Replacements in an antibody Fv against the PpiC domain of PrsA 1

Target, the PpiC domain of foldase protein PrsA 1 from Lactobacillus johnsonii: QPEVTVQHILVSKKSTAEDVIKQLQDGGDFKKLAKKYSTDTATKNDAGKLPAFDSTDSTLDSSFKTAAFKLKTGEITTTPVKTQYGYHVIKMIK

Starting Fv: VH: QVQLVQSGAEVKKPGASVKVSCKAFGYNFTKSAIHWVRQAPGQGLEWVGWIYIYYDKTRYAQKFQGRVTMTRDTSISTAYMELSRLRSDDTAVYYCARGLLMFSPEMDSWGQGTMVTVSS VL: DIQMTQSPSSVSASVGDRVTIACQASQYIDDILNWYQQRPGKAPQLLIYKASTLQSGVPSRFSGSGSGTDFTLTINSLQPEDFATYYCQQAFDLPFTFGGGTKLEIK

Structure prediction before any mutation:
Amino acid sequence: QPEVTVQHILVSKKSTAEDVIKQLQDGGDFKKLAKKYSTDTATKNDAGKLPAFDSTDSTLDSSFKTAAFKLKTGEITTTPVKTQYGYHVIKMIK
Amino acid sequence: QVQLVQSGAEVKKPGASVKVSCKAFGYNFTKSAIHWVRQAPGQGLEWVGWIYIYYDKTRYAQKFQGRVTMTRDTSISTAYMELSRLRSDDTAVYYCARGLLMFSPEMDSWGQGTMVTVSS
Amino acid sequence: DIQMTQSPSSVSASVGDRVTIACQASQYIDDILNWYQQRPGKAPQLLIYKASTLQSGVPSRFSGSGSGTDFTLTINSLQPEDFATYYCQQAFDLPFTFGGGTKLEIK
């Protein structure tokens, strides 16, 4: 199974995630936005970068995985991705 | 299942250093963080810091900055905490605990604890 | 640092009672709050994360609520194994911090 590496920004409100997406679409810096907005304390100060994972990783929410695997390199999700932790904006690195 | 096994109790003199190990079993060690939390006798819990295993990145509580070093050896699924310039108020049980990195900072599995006693 | 204040510091209760434990953060932490149980001589165990989500294997008599700064842990129909110390812990900002603990004793 191919592995992917993504960055993400996690927020508690859908409207905040939509605002982050808009700022990214307007040329905003993912690293700065992660530091400013993300509630994922583990990754917010590291540009939101997660360990590599494949589609079989059972520790990761299925909606998150599905959204990540639809992205091409450099793309971001254009609709917030909901998990039990809130709303994610995901960017494919590789 | 998930298990964290720590090294045995240590007795140290003030000014010495201690290195506690935490060996992980039953899950993918590299896709986790290891927290270190201490508890002085009869007292509450205090977060010392964590290590983000995959990227070898550490964060320490400010009161330990400069005295603590957290490392890992992924080939043997083991994390380490070294605390230097020990003083009597460092006497505590030191726990390692797993944090899953996938948006989950909670400490969902804990080691058995390592008693570190600092006395003259 | 975010200070976490638990109340009460101790409570005496009987098997079958309902107990509520409060935890207050010194600043906004959204719902990024965890609850741990520690039995005497044992390591802490995760009960609840994200204020209200039960960890797998935790009995349904445990529940958590709150967001922002004010949080509660409720134990319905206490069992003998529930007599322990309970800690809240914020994971919103570094350093992660714990409440002072609430010791739940048998009456």
């Amino acid at each position: 199974q191919p592995e992917v590496t993504v960055q993400h920004i996690l927020v508690s409100k859908k409207s905040t995630a939509e605002d982050v997406i808009k700022q990214l679409q307007d040329g905003g810096d993912f690293k700065k936005l992660a530091k400013k907005y993300s509630t994922d304390t583990a990754t917010k100060n590291d540009a939101g970068k997660l360990p590599a994972f494949d589609s079989t990783d059972s520790t990761l929410d299925s909606s998150f995985k599905t959204a990540a695997f639809k992205l091409k390199t450099g793309e971001i999700t254009t609709t917030p991705v909901k998990t039990q932790y809130g709303y994610h904006v995901i960017k494919m690195i590789k | 299942q998930v298990q964290l096994v720590q090294s045995g109790a240590e007795v140290k003199k003030p000014g010495a250093s201690v290195k506690v190990s935490c060996k992980a079993f039953g899950y993918n060690f590299t896709k986790s963080a290891i927290h270190w939390v201490r508890q002085a006798p009869g007292q509450g819990l205090e977060w010392v810091g964590w290590i983000y295993i995959y990227y070898d990145k550490t964060r320490y509580a400010q009161k330990f900055q400069g005295r603590v070093t957290m490392t890992r050896d992924t080939s043997i699924s083991t994390a380490y905490m070294e605390l230097s310039r020990l003083r009597s108020d460092d006497t505590a049980v030191y726990y390692c605990a797993r944090g899953l990195l996938m948006f989950s900072p909670e400490m969902d599995s804990w080691g058995q604890g390592t008693m570190v006693t600092v006395s003259s | 640092d975010i200070q976490m204040t638990q109340s009460p510091s101790s409570v005496s209760a009987s098997v079958g009672d309902r107990v509520t434990i409060a935890c207050q953060a010194s600043q906004y932490i959204d719902d990024i709050l965890n609850w741990y149980q520690q039995r005497p001589g044992k390591a802490p165990q995760l009960l609840i994360y994200k204020a209200s989500t039960l960890q797998s294997g935790v009995p349904s008599r445990f529940s958590g609520s709150g967001s922002g700064t004010d949080f509660t842990l409720t134990i319905n129909s206490l069992q003998p194994e529930d007599f322990a110390t309970y800690y809240c812990q914020q994971a919103f900002d570094l350093p992660f911090t714990f409440g002072g603990g609430t010791k739940l004793e048998i009456k």

The target site lay around strand residues His8, Leu10 and His88, with loops contributing Ser38 to Asn45, Leu50 to Leu60, and Tyr85. Antibody residues are marked heavy or light and numbered sequentially along each chain. All structures and binding effects described here, however plausible, were computed and not measured.

In the starting Fv, heavy Phe103 of CDR-H3 sat among target His8, Leu50, Leu60, Phe64, Tyr85 and His88. CDR-H2 reached target Asp46 to Pro51, and CDR-L3 gathered around target Thr41. Each design was built on the best so far, the incumbent, and compared with it.

Light Asp30→Asn, in CDR-L1, had a negative predicted effect and was dropped. The amide kept the carboxylate's hydrogen bond to target Ser12, while heavy Trp50 and light Leu94 lost their packing against target Thr41. Either that loosening or the missing charge may have been responsible.

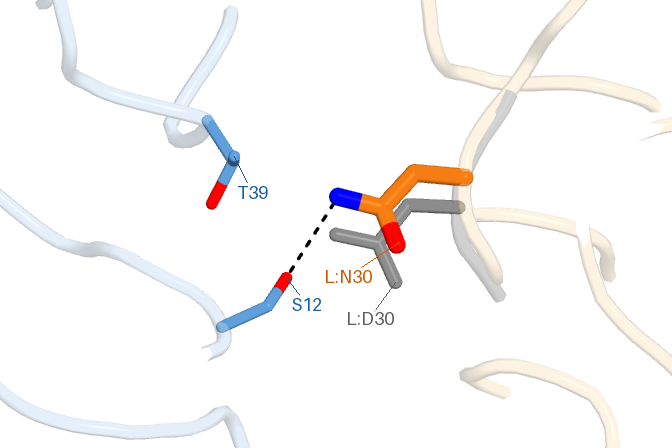
Light Asp30→Asn near target Ser12 and Thr39, with the old side chain gray, the new one orange and target residues blue. Each close-up shows one of several predicted models, with close polar atoms joined by dashes; a bond that most other predictions lack is treated as absent in the text.

Heavy Glu106→Val / light Asp30→Gln / light Asp93→Thr was expected to reduce affinity. Light Gln30 reached both the side chain and backbone of target Ser12, and light position 93 stayed marginal. Valine, however, could not replace the hydrogen bond from heavy Glu106 to target Tyr85, a plausible cost that was not tested alone.

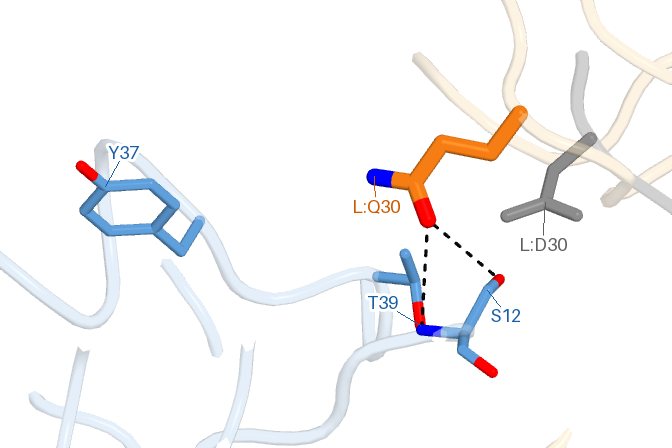
Light Asp30→Gln beside target Ser12, Tyr37 and Thr39.

For heavy Tyr52→Phe, in CDR-H2, the predicted effect was negative. Tyrosine had lain against target Thr43 and Pro51 and hydrogen-bonded to the Lys49 backbone. Without its hydroxyl the ring rested on target Ala42 instead, and heavy Tyr55 switched backbone partners from target Leu50 to Lys49. The hydroxyl probably helped position the loop in this pose.

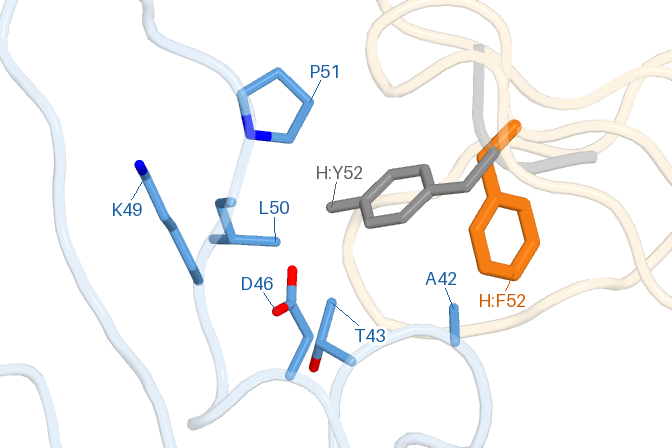
Heavy Tyr52→Phe with target Ala42, Thr43, Lys49 and Pro51.

Heavy Tyr55→Gln / heavy Ser104→Val / light Ile32→Asn was expected to reduce affinity sharply. The original residues had supplied packing and hydrogen bonds at target Leu50 and Tyr85, and packing at Thr39, respectively. With all three changed, the Fv could not be placed reliably, and no single replacement could be blamed.

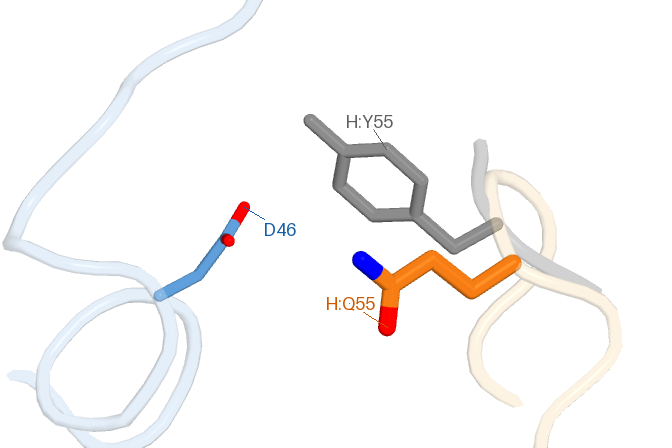
Heavy Tyr55→Gln near target Asp46, with the old binder laid onto the new pose.

Light Phe92→Thr, in CDR-L3, left predicted affinity about the same, so the starting Fv remained the incumbent. The backbone hydrogen bond to target Thr41 gave way to glancing contact with Thr41 and Lys44. The phenyl ring had made no steady contact of its own, which may explain why it was dispensable.

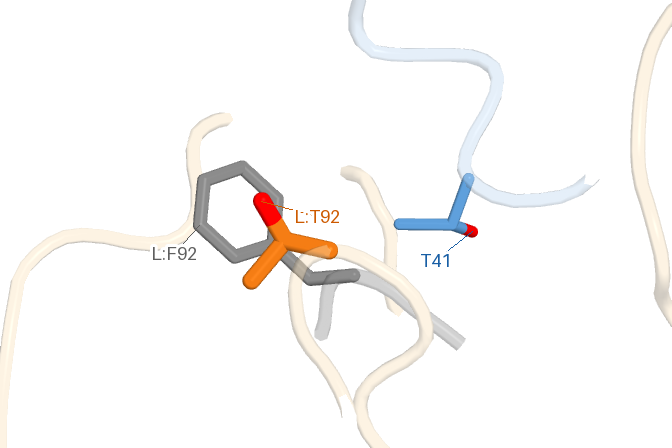
Light Phe92→Thr next to target Thr41.

Heavy Leu101→Asp / light Asp30→Asn / light Phe92→Trp had a slightly positive predicted effect and became the incumbent. Where heavy Leu101 had leaned on target Pro51, aspartate met Tyr85 and hydrogen-bonded to it. The broad indole of light Trp92 covered target Ser38, Thr39 and Lys44, while its backbone bonded to Thr41 and Lys44. Light Asn30 only grazed target Thr39. The pose shifted, and heavy Lys31 lost its salt bridge to target Asp57. The new contacts may have narrowly outweighed such losses, but credit could not be divided among the replacements.

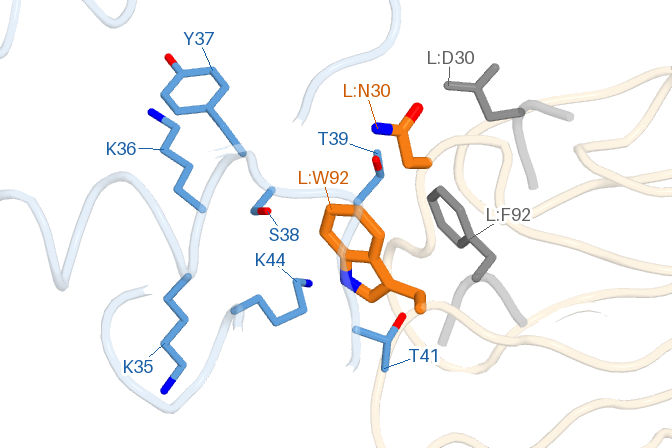
Light Phe92→Trp / light Asp30→Asn along target Ser38, Thr39, Thr41 and Lys44.

Heavy Met102→Arg, in CDR-H3, was expected to enhance affinity and was carried forward. Methionine had packed against target Leu50, whereas arginine merely brushed Asp40, Thr43, Leu50, Pro51, Thr59 and Leu60. A long, positively charged side chain might suit this mixed surface near target Asp40, though such faint contacts did not account for the gain.

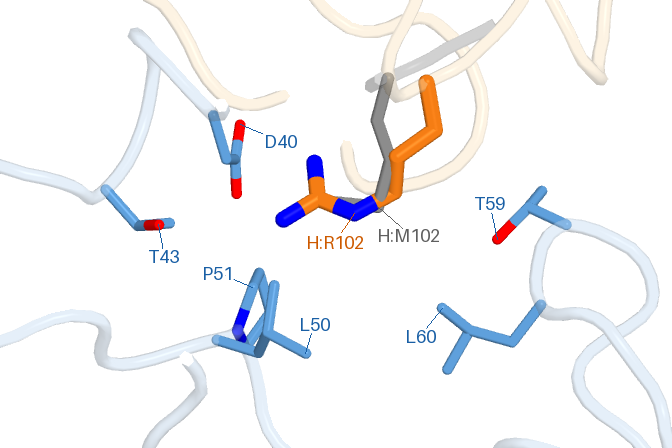
Heavy Met102→Arg among target Asp40, Thr43, Leu50, Pro51, Thr59 and Leu60.

With heavy Asp101→Lys / heavy Phe103→Ile, the predicted effect was strongly negative, and no dependable binding geometry emerged. Lysine reversed the charge of a hydrogen-bond partner of target Tyr85. Isoleucine removed the flat ring from the pocket of target His8, Leu10, Asp40, Leu60, Tyr85 and His88. Either could have unseated CDR-H3.

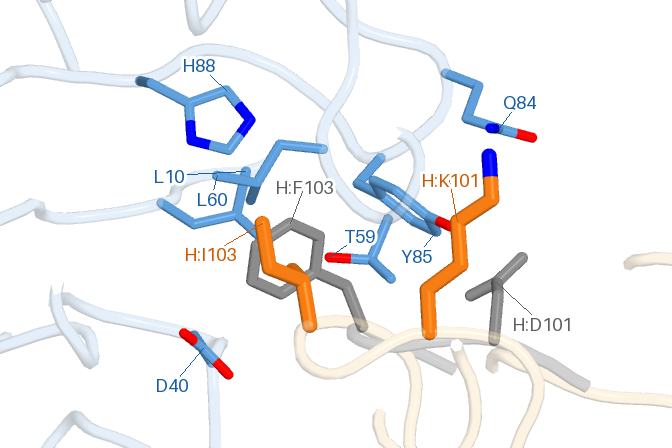
Heavy Asp101→Lys / heavy Phe103→Ile with target Leu10, Asp40, Leu60, Tyr85 and His88.

Heavy Leu100→Lys / heavy Ser104→Ala had a positive predicted effect, and both entered the incumbent. Neither residue at heavy position 100 held a steady contact. Heavy Ser104 by then only skimmed target Tyr85, and alanine packed against it, although light Trp92 lost its backbone bond to target Thr41. A methyl group against an aromatic ring was a reasonable explanation, but an indirect contribution from lysine could not be excluded.

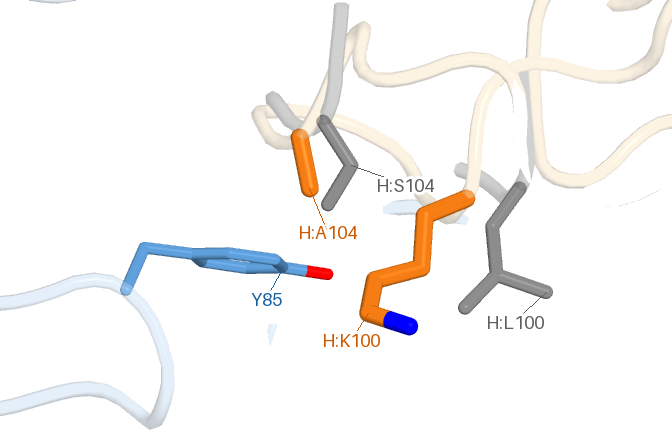
Heavy Leu100→Lys / heavy Ser104→Ala shown with target Tyr85.

Heavy Tyr52→Phe, tried on this incumbent, was expected to enhance affinity slightly and was kept. Tyrosine no longer had a steady partner, and phenylalanine settled against target Ala42. The same replacement had been unfavorable when the hydroxyl bonded to target Lys49. With that bond already gone, a plain hydrophobic ring apparently fitted a little better.

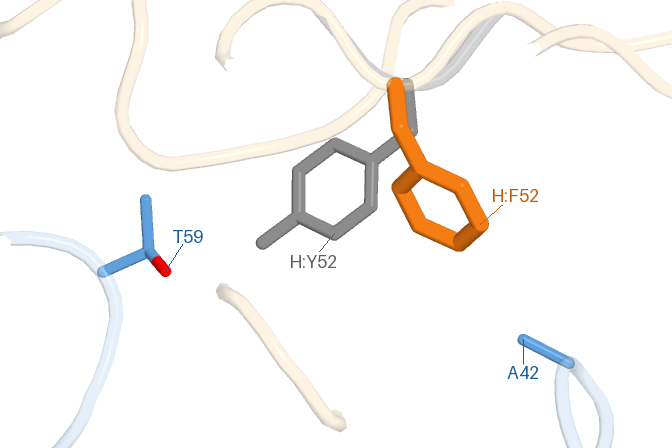
Heavy Tyr52→Phe with target Ala42 and Thr59.

Heavy Asp101→Gly / heavy Arg102→Met / light Trp92→Tyr had a large negative predicted effect and left the placement of the Fv uncertain. In the incumbent, heavy Asp101 bonded to target Tyr85, heavy Arg102 had come to pack against and bond to target Thr59, and light Trp92 covered target Ser38, Thr39 and Lys44. Two polar side chains went and a ring shrank at once, so their separate costs were unknown.

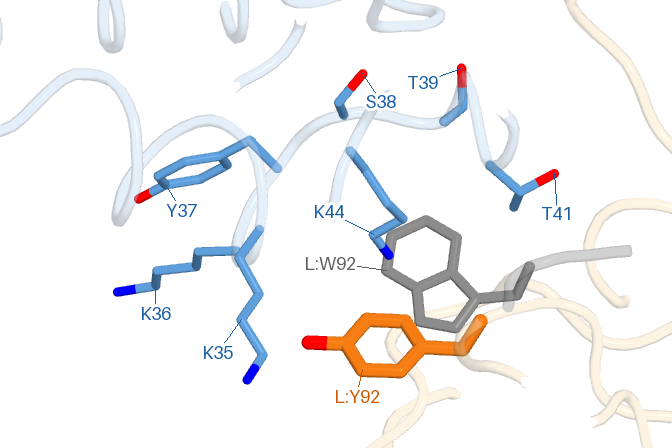
Light Trp92→Tyr beside target Ser38, Thr39, Thr41 and Lys44.

Heavy Thr30→Ser / heavy Phe103→Tyr was expected to reduce affinity greatly. Heavy position 30, in CDR-H1, scarcely reached target Thr59 with either residue. Heavy Tyr103 stayed in the pocket but lost target Leu50 and Leu60, and heavy Arg102 let go of target Thr59. The likelier cause, though not isolated, was an added hydroxyl that the partly hydrophobic pocket accommodated poorly.

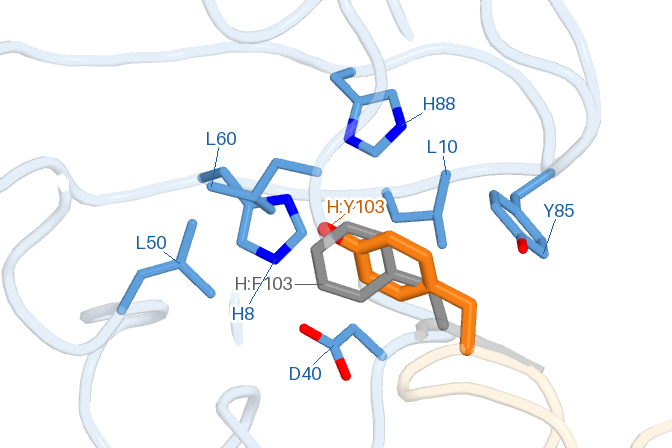
Heavy Phe103→Tyr among target His8, Leu10, Asp40, Leu50, Leu60, Tyr85 and His88.

For heavy Arg102→Met alone, the predicted effect was strongly negative. The side chain that bonded to target Thr59 was gone, and the complex could no longer be modelled with confidence. Methionine had been tolerated in earlier incumbents, so the interface seemed to have grown dependent on arginine as neighboring residues changed.

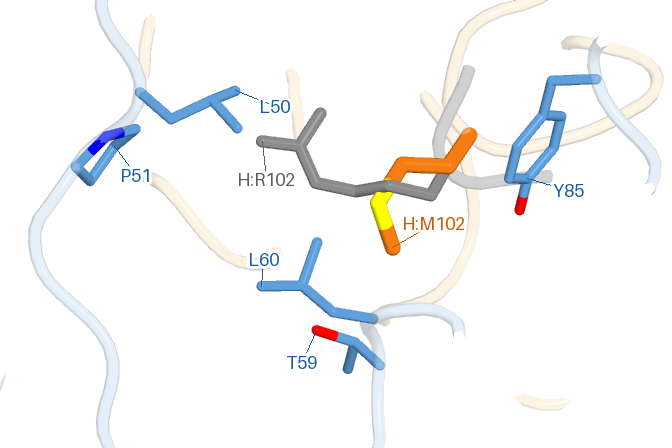
Heavy Arg102→Met with target Leu50, Pro51, Thr59, Leu60 and Tyr85.

Heavy Asn28→Thr / light Asp31→Glu / light Phe96→Leu had an essentially neutral predicted effect and was not adopted. The first two positions, in CDR-H1 and CDR-L1, had little or no contact before or after. In CDR-L3, the smaller leucine hardly reached target Thr41, where phenylalanine had packed, yet no clear penalty followed.

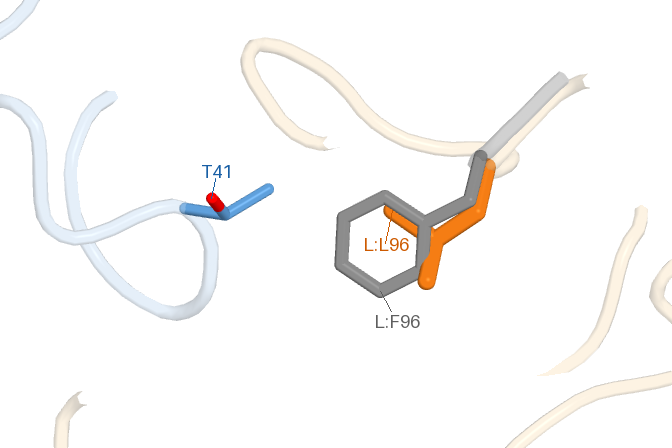
Light Phe96→Leu next to target Thr41.

Heavy Asn28→Thr / light Asp31→Glu was expected to leave affinity about unchanged, and the incumbent stood. Heavy position 28 gave up a faint touch on target Ser58, and light position 31 still had no steady partner. Comparison with the preceding design suggested that light Phe96→Leu itself mattered little.

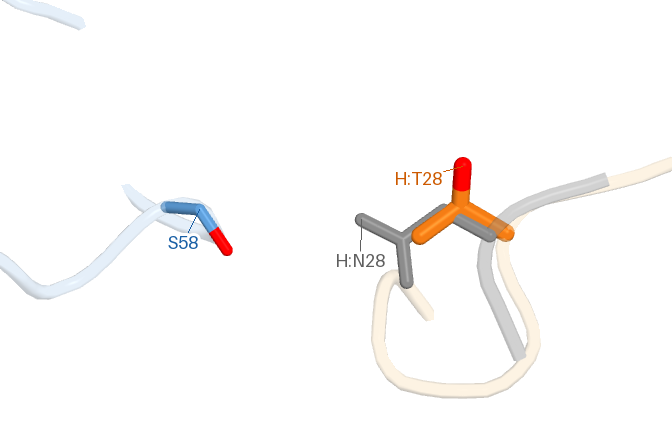
Heavy Asn28→Thr near target Ser58.

Heavy Arg102→Met / heavy Glu106→Ala / light Trp92→Tyr was expected to reduce affinity severely, and gave no trustworthy pose. Heavy Glu106 had already lost its steady target contact, while the other two replacements altered the partners of target Thr59 and the Ser38 loop. Removing arginine had been enough for such a result alone, so it could have masked any other effect.

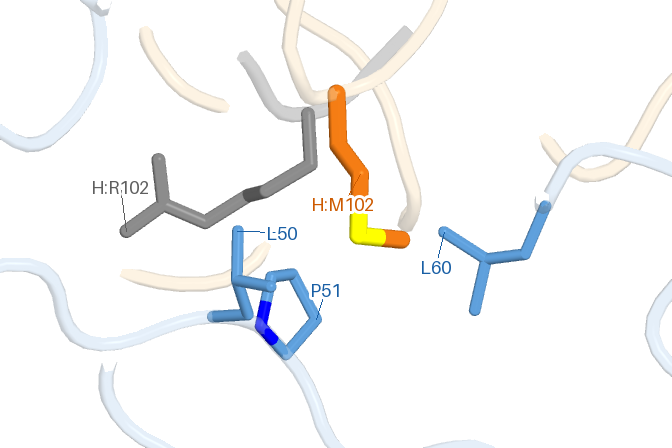
Heavy Arg102→Met near target Leu50, Pro51 and Leu60, with the old binder laid onto the new pose.

Heavy Arg102→Met / light Trp92→Leu / light Asp93→Thr had a strongly negative predicted effect, with the binding geometry unresolved. Besides arginine, it removed the indole and the light-chain aspartate that by then hydrogen-bonded to target Asn45. The loss of arginine again prevented a separate judgment of the light-chain replacements.

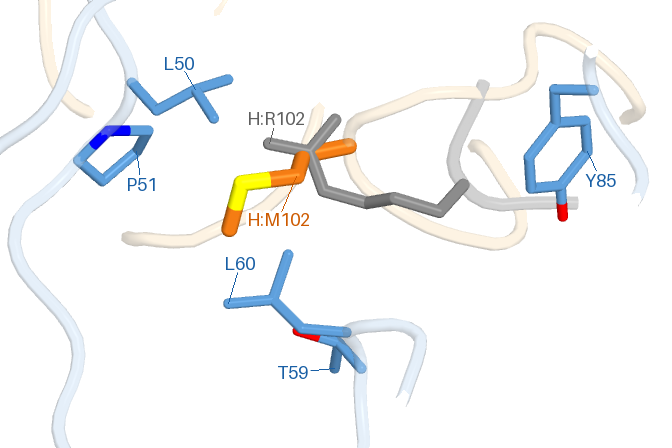
Heavy Arg102→Met among target Leu50, Pro51, Thr59, Leu60 and Tyr85.

The best design overall carried heavy Tyr52→Phe / Leu100→Lys / Leu101→Asp / Met102→Arg / Ser104→Ala and light Asp30→Asn / Phe92→Trp. Its interface was modelled with confidence, and its predicted binding was far better than that of the starting Fv.

Final Fv: VH: QVQLVQSGAEVKKPGASVKVSCKAFGYNFTKSAIHWVRQAPGQGLEWVGWIFIYYDKTRYAQKFQGRVTMTRDTSISTAYMELSRLRSDDTAVYYCARGKDRFAPEMDSWGQGTMVTVSS VL: DIQMTQSPSSVSASVGDRVTIACQASQYINDILNWYQQRPGKAPQLLIYKASTLQSGVPSRFSGSGSGTDFTLTINSLQPEDFATYYCQQAWDLPFTFGGGTKLEIK

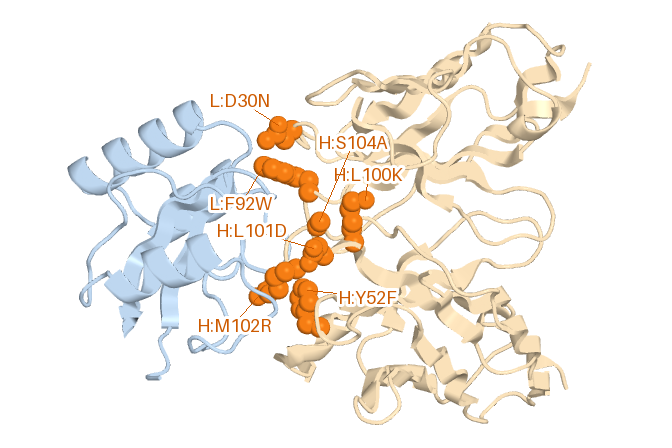
The whole final complex, with the target pale blue, the binder pale orange and side chains that differ from the start as orange spheres.

For this target, the predictions favored an interface centered on CDR-H3. Heavy position 103 was best served by phenylalanine in the pocket of target His8, Leu10, Leu50, Leu60, Tyr85 and His88, and heavy position 102 by arginine, a long hydrogen-bond donor reaching target Thr59. Arginine had the clearest support, having been tested alone in both directions. Target Tyr85 was met by an acceptor, heavy Asp101, and a small nonpolar residue, heavy Ala104, while the large ring of light Trp92 covered target Ser38, Thr39 and Lys44. Each of those three arrived alongside other replacements. Around them, heavy Tyr55 bonded to target Asp57 and Thr59, heavy Trp50 and Phe52 rested on target Ala42, and CDR-L3 held target Thr41 and Asn45.

The predictions argued against returning heavy position 102 to methionine, and against combinations that put isoleucine or tyrosine at heavy 103, removed heavy Asp101, or changed heavy Tyr55, heavy Ser104 and light Ile32 together. Conservative changes at heavy 28 and light 31 offered no clear gain. At heavy 52, they favored keeping the hydroxyl while it had a hydrogen-bond partner and, slightly, removing it once it had none.